Designing a minibinder against HypA

A phenylalanine on a target helix, ringed by aromatic side chains from the binder, is the most distinctive residue of this site. The target is the hydrogenase maturation factor HypA from Methanonatronarchaeia, and the binder is a 65-residue protein that meets it with two helices.

Target sequence: MHEFSVAEAIVKKTIEIADKKDAKSVEKIKIQKGNLAHINNEQLVFCLDALKENSKLLENVEIEIETTEVTIKCKCGYEGSIEEKNHLNDIIMALKCPNCGKTDPEIEKGREITIENIEIKK

Starting binder: QNLDKYSLLRESMQLYEEMYDEVVEEILEELEGEGEEEKEEAVEEAEQILFYAFRRFYYKYIKRN

Structure prediction before any mutation:
């Protein structure tokens, strides 16, 4: 579980973008988070809130996280979403294709954390 | 100590992450052969305990500096 490492990367990237645009402040960071990114939302928000206090660009930023569904591609031909209850699910057990039961299908979506956009004030 | 607030936060968070990885590994080894639900519950409980312990540490020793 690496919420701080992810939060630090997000903050670094956000500051880089904001500096390139000569932003006075960052008002919002919108994050897309896959449920299999092994990242807890509450913990990620806590880490981002702690980190934002060390940057004047970010001191009043609003954090918004959108969870993306997990999708797979299986050799059996199944292509679609699967149900994930917990960000730790693939640490605890191997994922299975709902159509054929084969373990470790190719994960198409659900592992990534990306910055969807930032809102700045110039 | 001459550590600034950011360095203390960074080191503390890295230690927390290392402790979490070790605790999860130990839980999954101890529960090898148990059902998926039992493993999930144990890991989630440990995650919650560690997070709230670290959050208390942050507010007491890092934020208040």
């Amino acid at each position: 579980m690496h919420e701080f490492s992810v939060a630090e990367a997000i903050v670094k990237k956000t500051i880089e973008i904001a500096d390139k645009k000569d932003a006075k402040s960052v008002e919002k960071i919108k994050i897309q988070k896959g449920n299999l990114a092994h990242i807890n939302n509450e913990q990620l928000v806590f880490c981002l809130d702690a980190l934002k206090e060390n940057s004047k660009l970010l001191e009043n930023v609003e954090i918004e996280i959108e969870t993306t569904e997990v999708t797979i591609k299986c050799k059996c031909g199944y292509e679609g979403s699967i149900e994930e209850k917990n960000h730790l699910n693939d640490i605890i057990m191997a994922l299975k294709c709902p159509n054929c039961g084969k373990t470790d299908p190719e994960i198409e979506k659900g592992r990534e954390i990306t910055i969807e956009n930032i809102e700045i004030k110039k | 100590q001459n550590l600034d607030k950011y360095s203390l936060l960074r080191e503390s968070m890295q230690l927390y992450e290392e402790m979490y990885d070790e605790v999860v590994e130990e839980i999954l080894e101890e529960l090898e052969g148990e059902g998926e639900e039992e493993k999930e519950e144990a890991v989630e409980e440990a995650e919650q305990i560690l997070f709230y312990a670290f959050r208390r540490f942050y507010y007491k020793y890092i934020k208040r500096n």

All structures here are predicted, and the binding outcomes are computed from them rather than measured. Each step alters the best design so far, and edits are always to the binder.

1. Binder E17, in the first helix, rests against target H2 and hydrogen-bonds to S5 and the backbone of E3, F4 and S5. Would the E17F variant bind better or worse than the starting design? It is predicted to bind better, and the edit is kept. F17 lies against target H2 and E3 without those hydrogen bonds, while binder Y20 loses target M1 and binder E47 its bond to target Q43. A ring may cover this patch more favorably than a carboxylate placed beside the acidic E3.

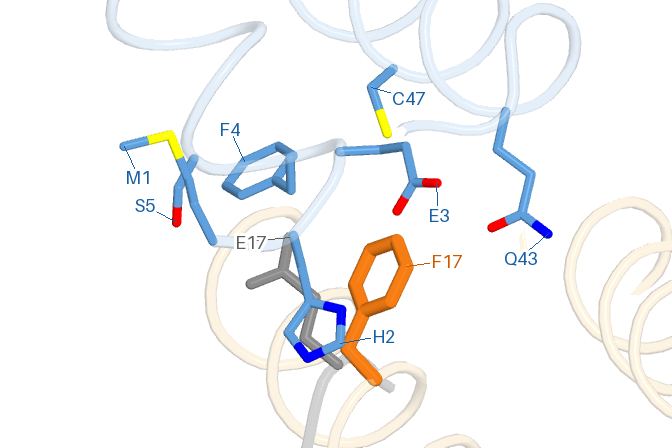
E17F beside target H2, E3, F4 and S5, with the old side chain gray, the new one orange and target residues blue. Here and below, any dashes link polar atoms that lie close in one sampled model; only those that persist from model to model count as bonds in the text.

2. Binder M13, in the first helix, nestles among target F4, F46 and C47. Does M13L strengthen or weaken the complex? It greatly weakens the modelled complex, so methionine stays. Leucine still touches F4 and C47 but misses F46, as binder Y59 now does. The shorter, branched side chain probably cannot span this hydrophobic patch.

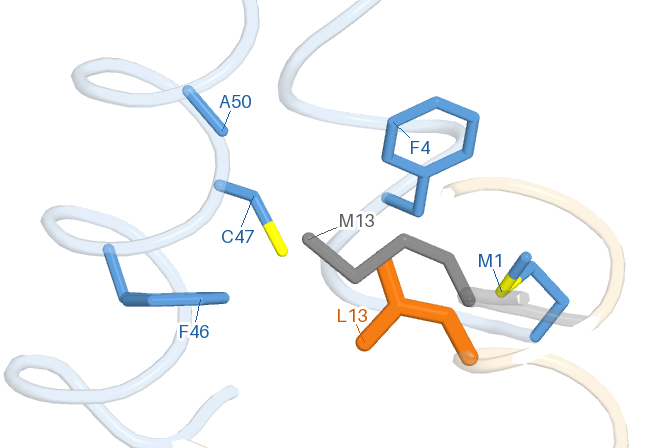
M13L among target F4, F46, C47 and A50.

3. Binder F51, in the second helix, covers target E42, Q43 and F46. What happens to affinity when F51S is introduced? Predicted affinity falls sharply, and the edit is dropped. Serine only grazes Q43, binder F17 shifts from target H2 to M1, Q43 and C47, and binder D21 loses its bond to H2. Removing the ring likely leaves a gap that a small polar group cannot fill.

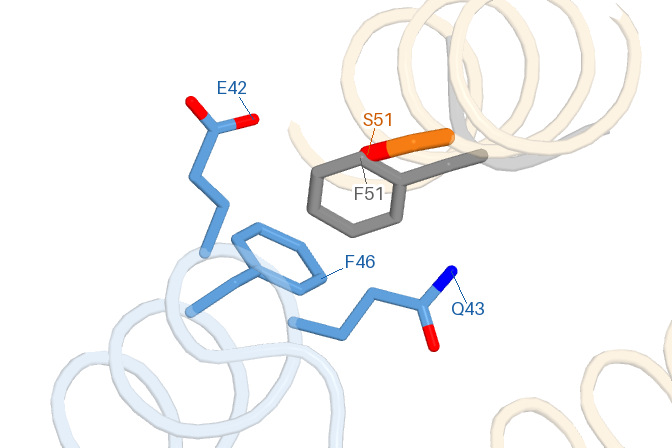
F51S facing target E42, Q43 and F46.

4. In the binder's second helix, E36 touches target M93, while E45 has no lasting contact with the target. Does the variant with E36D and E45K lose affinity? No, it gains predicted affinity, and both edits carry forward. D36 still touches M93, and K45 finds no regular partner. The contacts do not explain the gain, and neither edit can be credited alone.

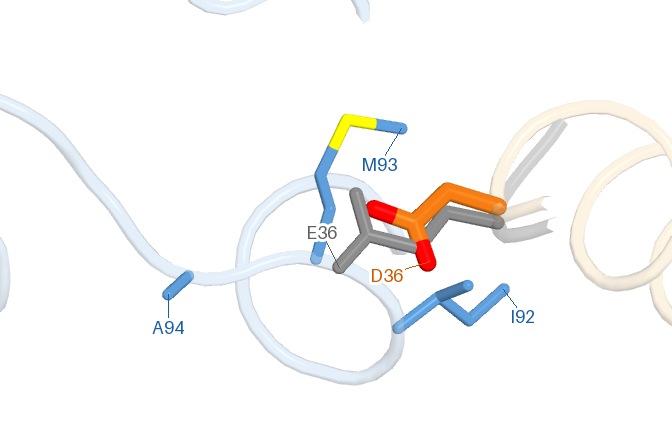
E36D near target I92, M93 and A94.

5. Binder E47, in the second helix, hydrogen-bonds to target N40 and H87. Would the E47Y variant bind better or worse than the best design so far? Far worse, by prediction, so glutamate remains. Tyrosine bonds to N40 and leans on N40 and Q43, but the H87 bond disappears, as do those from binder E40 and E44 to target N86. The bulky ring seems to unsettle the polar contacts along this target loop.

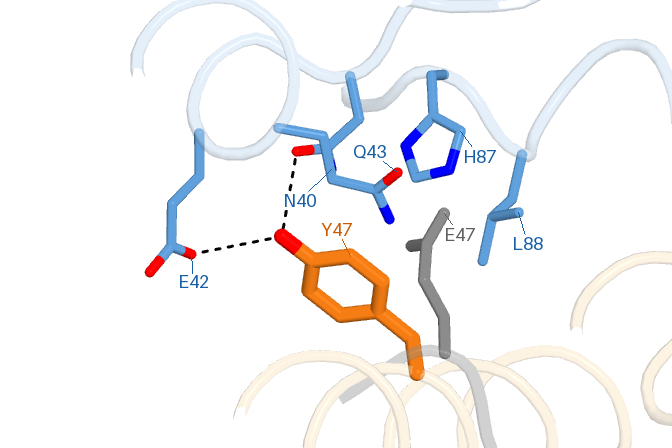
E47Y with target N40, Q43 and H87.

6. Binder F54 and R55, in the second helix, both lie against target F46. Do F54Y and R55D together strengthen or weaken the complex? They are predicted to weaken it severely, and neither is kept. The variant cannot be placed reliably on the target, so its contacts are unknown. Aspartate might be repelled by nearby target E42, but this step cannot separate the two edits.

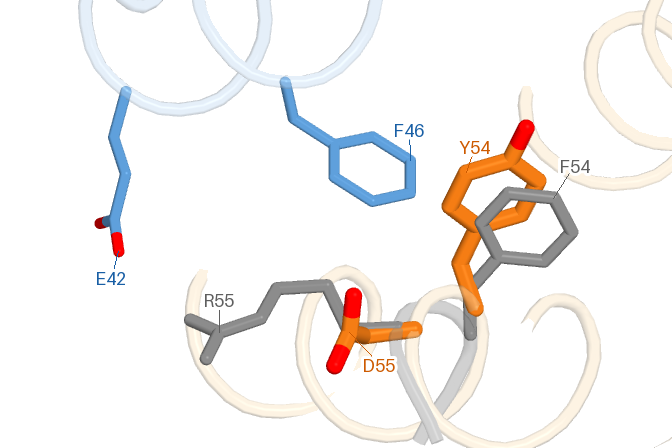
F54Y and R55D, laid onto the earlier design's pose, beside target E42 and F46.

7. Binder E40, in the second helix, hydrogen-bonds to target N86 and touches I92. What happens to affinity with E40L? Computed affinity rises, and the edit joins the design. Leucine gives up the bond and settles among target L88, I92 and M93, while binder L28 reaches I92 and binder E37 reaches M93. This nonpolar cluster probably suits a hydrocarbon side chain better than a charged one.

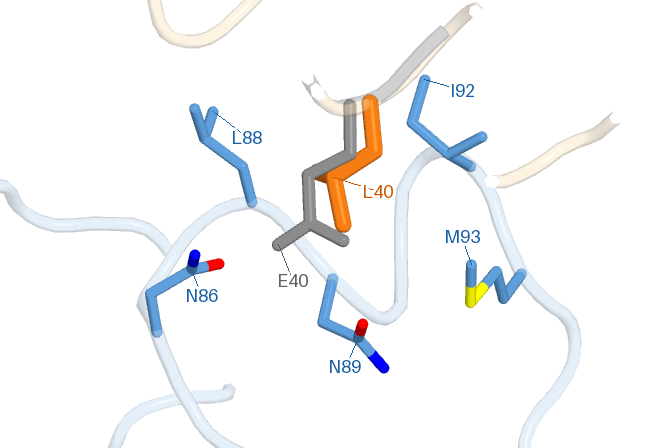
E40L among target N86, L88, I92 and M93.

8. Binder R10, in the first helix, lies along target F4 and forms a salt bridge with E8. Does the R10N variant lose affinity? Yes, predicted affinity is lost, and arginine stays. Asparagine keeps the F4 contact but not the bridge, which suggests that length, positive charge or both matter here.

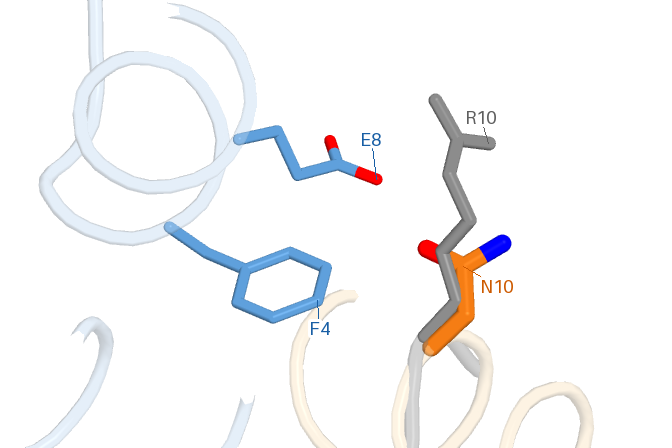
R10N next to target F4 and E8.

9. Binder F54 meets the ring of target F46. Would F54Y alone bind better or worse than the best design so far? Neither; predicted binding is about the same, and phenylalanine is retained. Tyrosine holds the F46 contact. Elsewhere binder K5 gains a salt bridge to target E53, binder E47 nears the like-charged target E3, and binder E37 leaves target M93. The hydroxyl appears tolerated, pointing to R55D, alone or in combination, as the likely trouble in step 6.

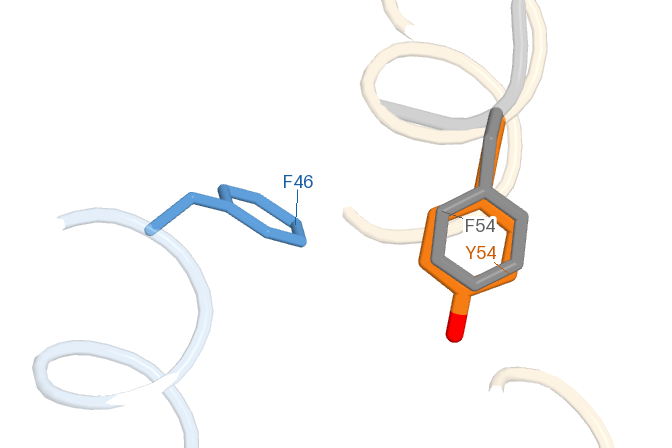
F54Y against target F46.

10. With target F46 still the partner of binder F54, does F54N strengthen or weaken the complex? It weakens the predicted complex greatly and is discarded. No dependable bound arrangement emerges, so there are no new contacts to read. A small polar amide is presumably a poor substitute for ring-to-ring packing.

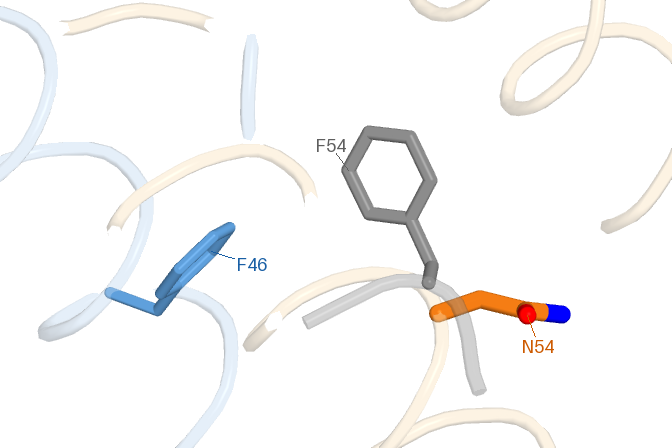
F54N, laid onto the earlier design's pose, beside target F46.

11. Binder R10 still touches target F4 and pairs with E8. What happens to affinity when R10M is introduced? Predicted affinity falls, and the edit is set aside. Methionine contacts F4 but cannot form the salt bridge. Since a long neutral side chain falls short just as a short one does, the missing charge is the likelier cause.

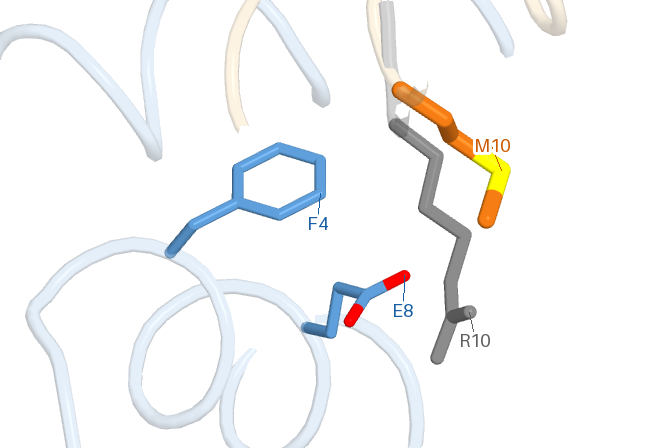
R10M next to target F4 and E8.

12. Binder K63, in the loop after the second helix, forms a salt bridge with target E53. Does the K63L variant lose affinity? Yes, the computed loss is large, so lysine stays. Leucine makes no consistent contact with the target. Although near the binder's end, the charge pair may be an important anchor.

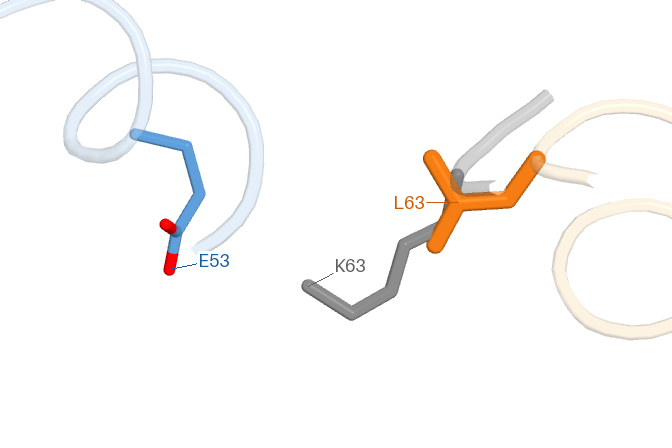
K63L near target E53.

13. Binder D21, in the first helix, hydrogen-bonds to target H2, while binder E47 bonds to target N40 and H87 and rests against the latter. Would a variant with D21L and E47D bind better or worse? It is predicted to bind far worse, and both edits are dropped. Its position on the target is too uncertain to assign contacts. Leucine's side chain cannot hydrogen-bond and aspartate has less reach than glutamate, so either edit or both could be responsible.

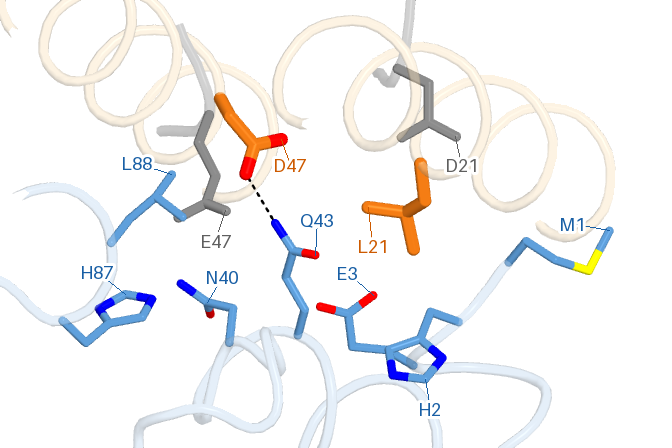
D21L and E47D with target H2, N40 and H87.

14. Binder F54 offers target F46 an aromatic face. Does F54L strengthen or weaken the complex? It weakens the modelled complex markedly and is not kept. Leucine still touches F46, and binder K63 adds packing against target E53, so the contacts alone do not explain the drop. Taken with tyrosine and asparagine, the result suggests that this position needs a broad, flat ring and that hydrophobicity is not enough.

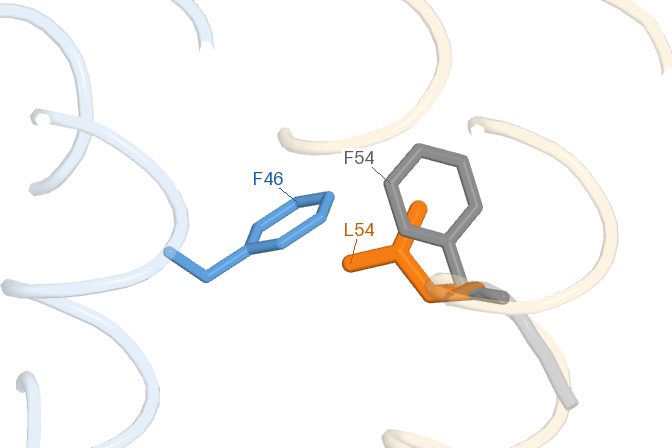
F54L against target F46.

15. Binder Y20, in the first helix, only brushes target L88. What happens to affinity with Y20R? Predicted affinity rises, and the edit carries forward. Arginine forms a salt bridge with target E3 and a hydrogen bond with Q43. Binder F17 also gains contact with Q43, and binder V43 with target I92. The likely benefit is that an underused position now supplies a partner for an acidic target residue.

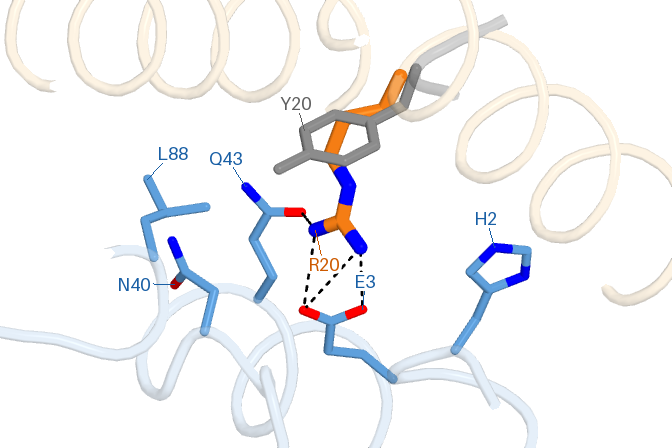
Y20R with target E3, Q43 and L88.

16. Binder R55 now forms a salt bridge with target E42 as well as lying against F46. Does the R55K variant lose affinity? No, predicted affinity is preserved, though with no clear gain arginine stays. Lysine makes both contacts, so a long chain with a positive tip appears sufficient.

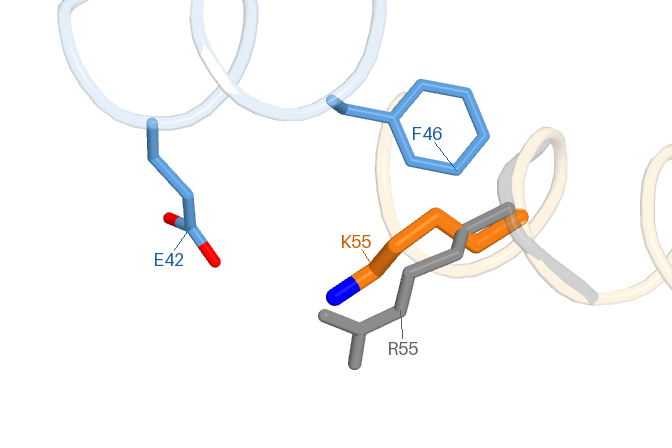
R55K beside target E42 and F46.

17. In the best design so far, binder R10 touches target F4 but shows no steady bridge to E8. Would the R10K variant bind better or worse? Neither; the prediction is about the same, and arginine remains. Lysine touches F4 and pairs with E8. Both positive residues do well where the neutral ones lose ground, so charge near E8 may matter more than one fixed bridge.

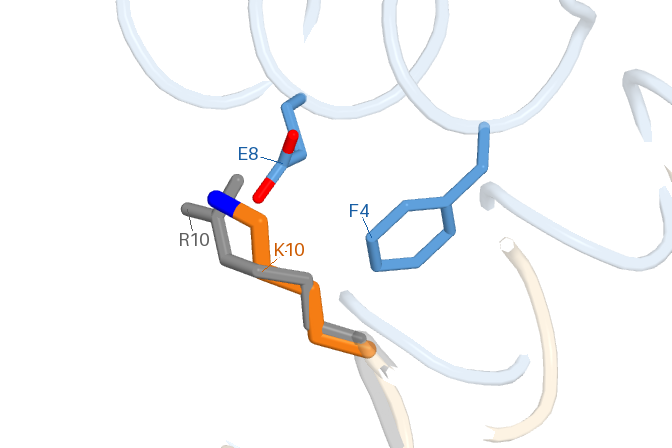
R10K next to target F4 and E8.

18. Binder M13 still spans target F4, F46 and C47. Does M13F strengthen or weaken the complex? It does neither in the prediction, and methionine is retained. Phenylalanine keeps those partners and adds target A50, while binder L9 loses A50 and binder D36 loses target I92. Unlike leucine, it reaches F46, which may be why it is tolerated.

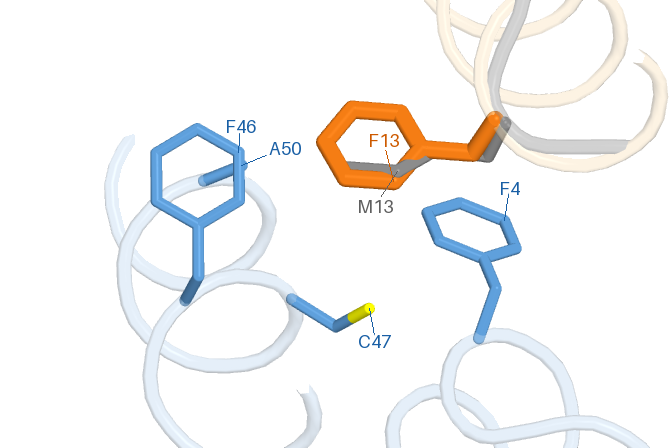
M13F among target F4, F46, C47 and A50.

The best design overall comes from step 15 and carries E17F, Y20R, E36D, E40L and E45K. It is predicted to bind far better than the starting design, and its interface is modelled with confidence.

Final binder: QNLDKYSLLRESMQLYFEMRDEVVEEILEELEGEGDEEKLEAVEKAEQILFYAFRRFYYKYIKRN

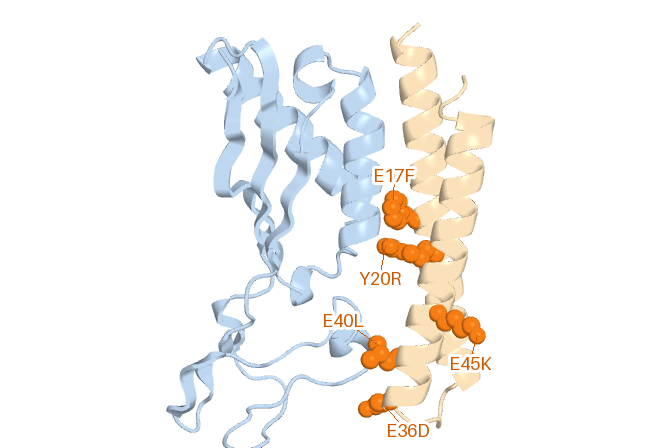
The final complex, with the target pale blue, the binder pale orange and side chains that differ from the start as orange spheres.

What does this target want from a binder? The predictions favor large hydrophobic side chains around target F46: phenylalanine at binder position 51, phenylalanine or tyrosine at 54, and methionine or phenylalanine at 13. Binder Y58 and Y59 complete this cluster but are untested. Nonpolar residues are also favored over glutamate at binder position 17, where phenylalanine covers the start of the target chain, and at 40, where leucine meets target L88 and I92.

Around that core, the predictions favor positive charges facing the target's glutamates: arginine or lysine at binder position 10 for E8, arginine at 20 for E3, arginine or lysine at 55 for E42, and lysine at 63 for E53. They also favor keeping binder E47 bonded to target N40 and H87.

The binder edits they argue against are small polar residues at 51 or 54, leucine at 13 or 54, tyrosine at 47, and loss of the positive charge at 10 or 63. R55D is suspect as well, while D21L and E47D are disfavored only as a pair, just as E36D and E45K are favored only as a pair.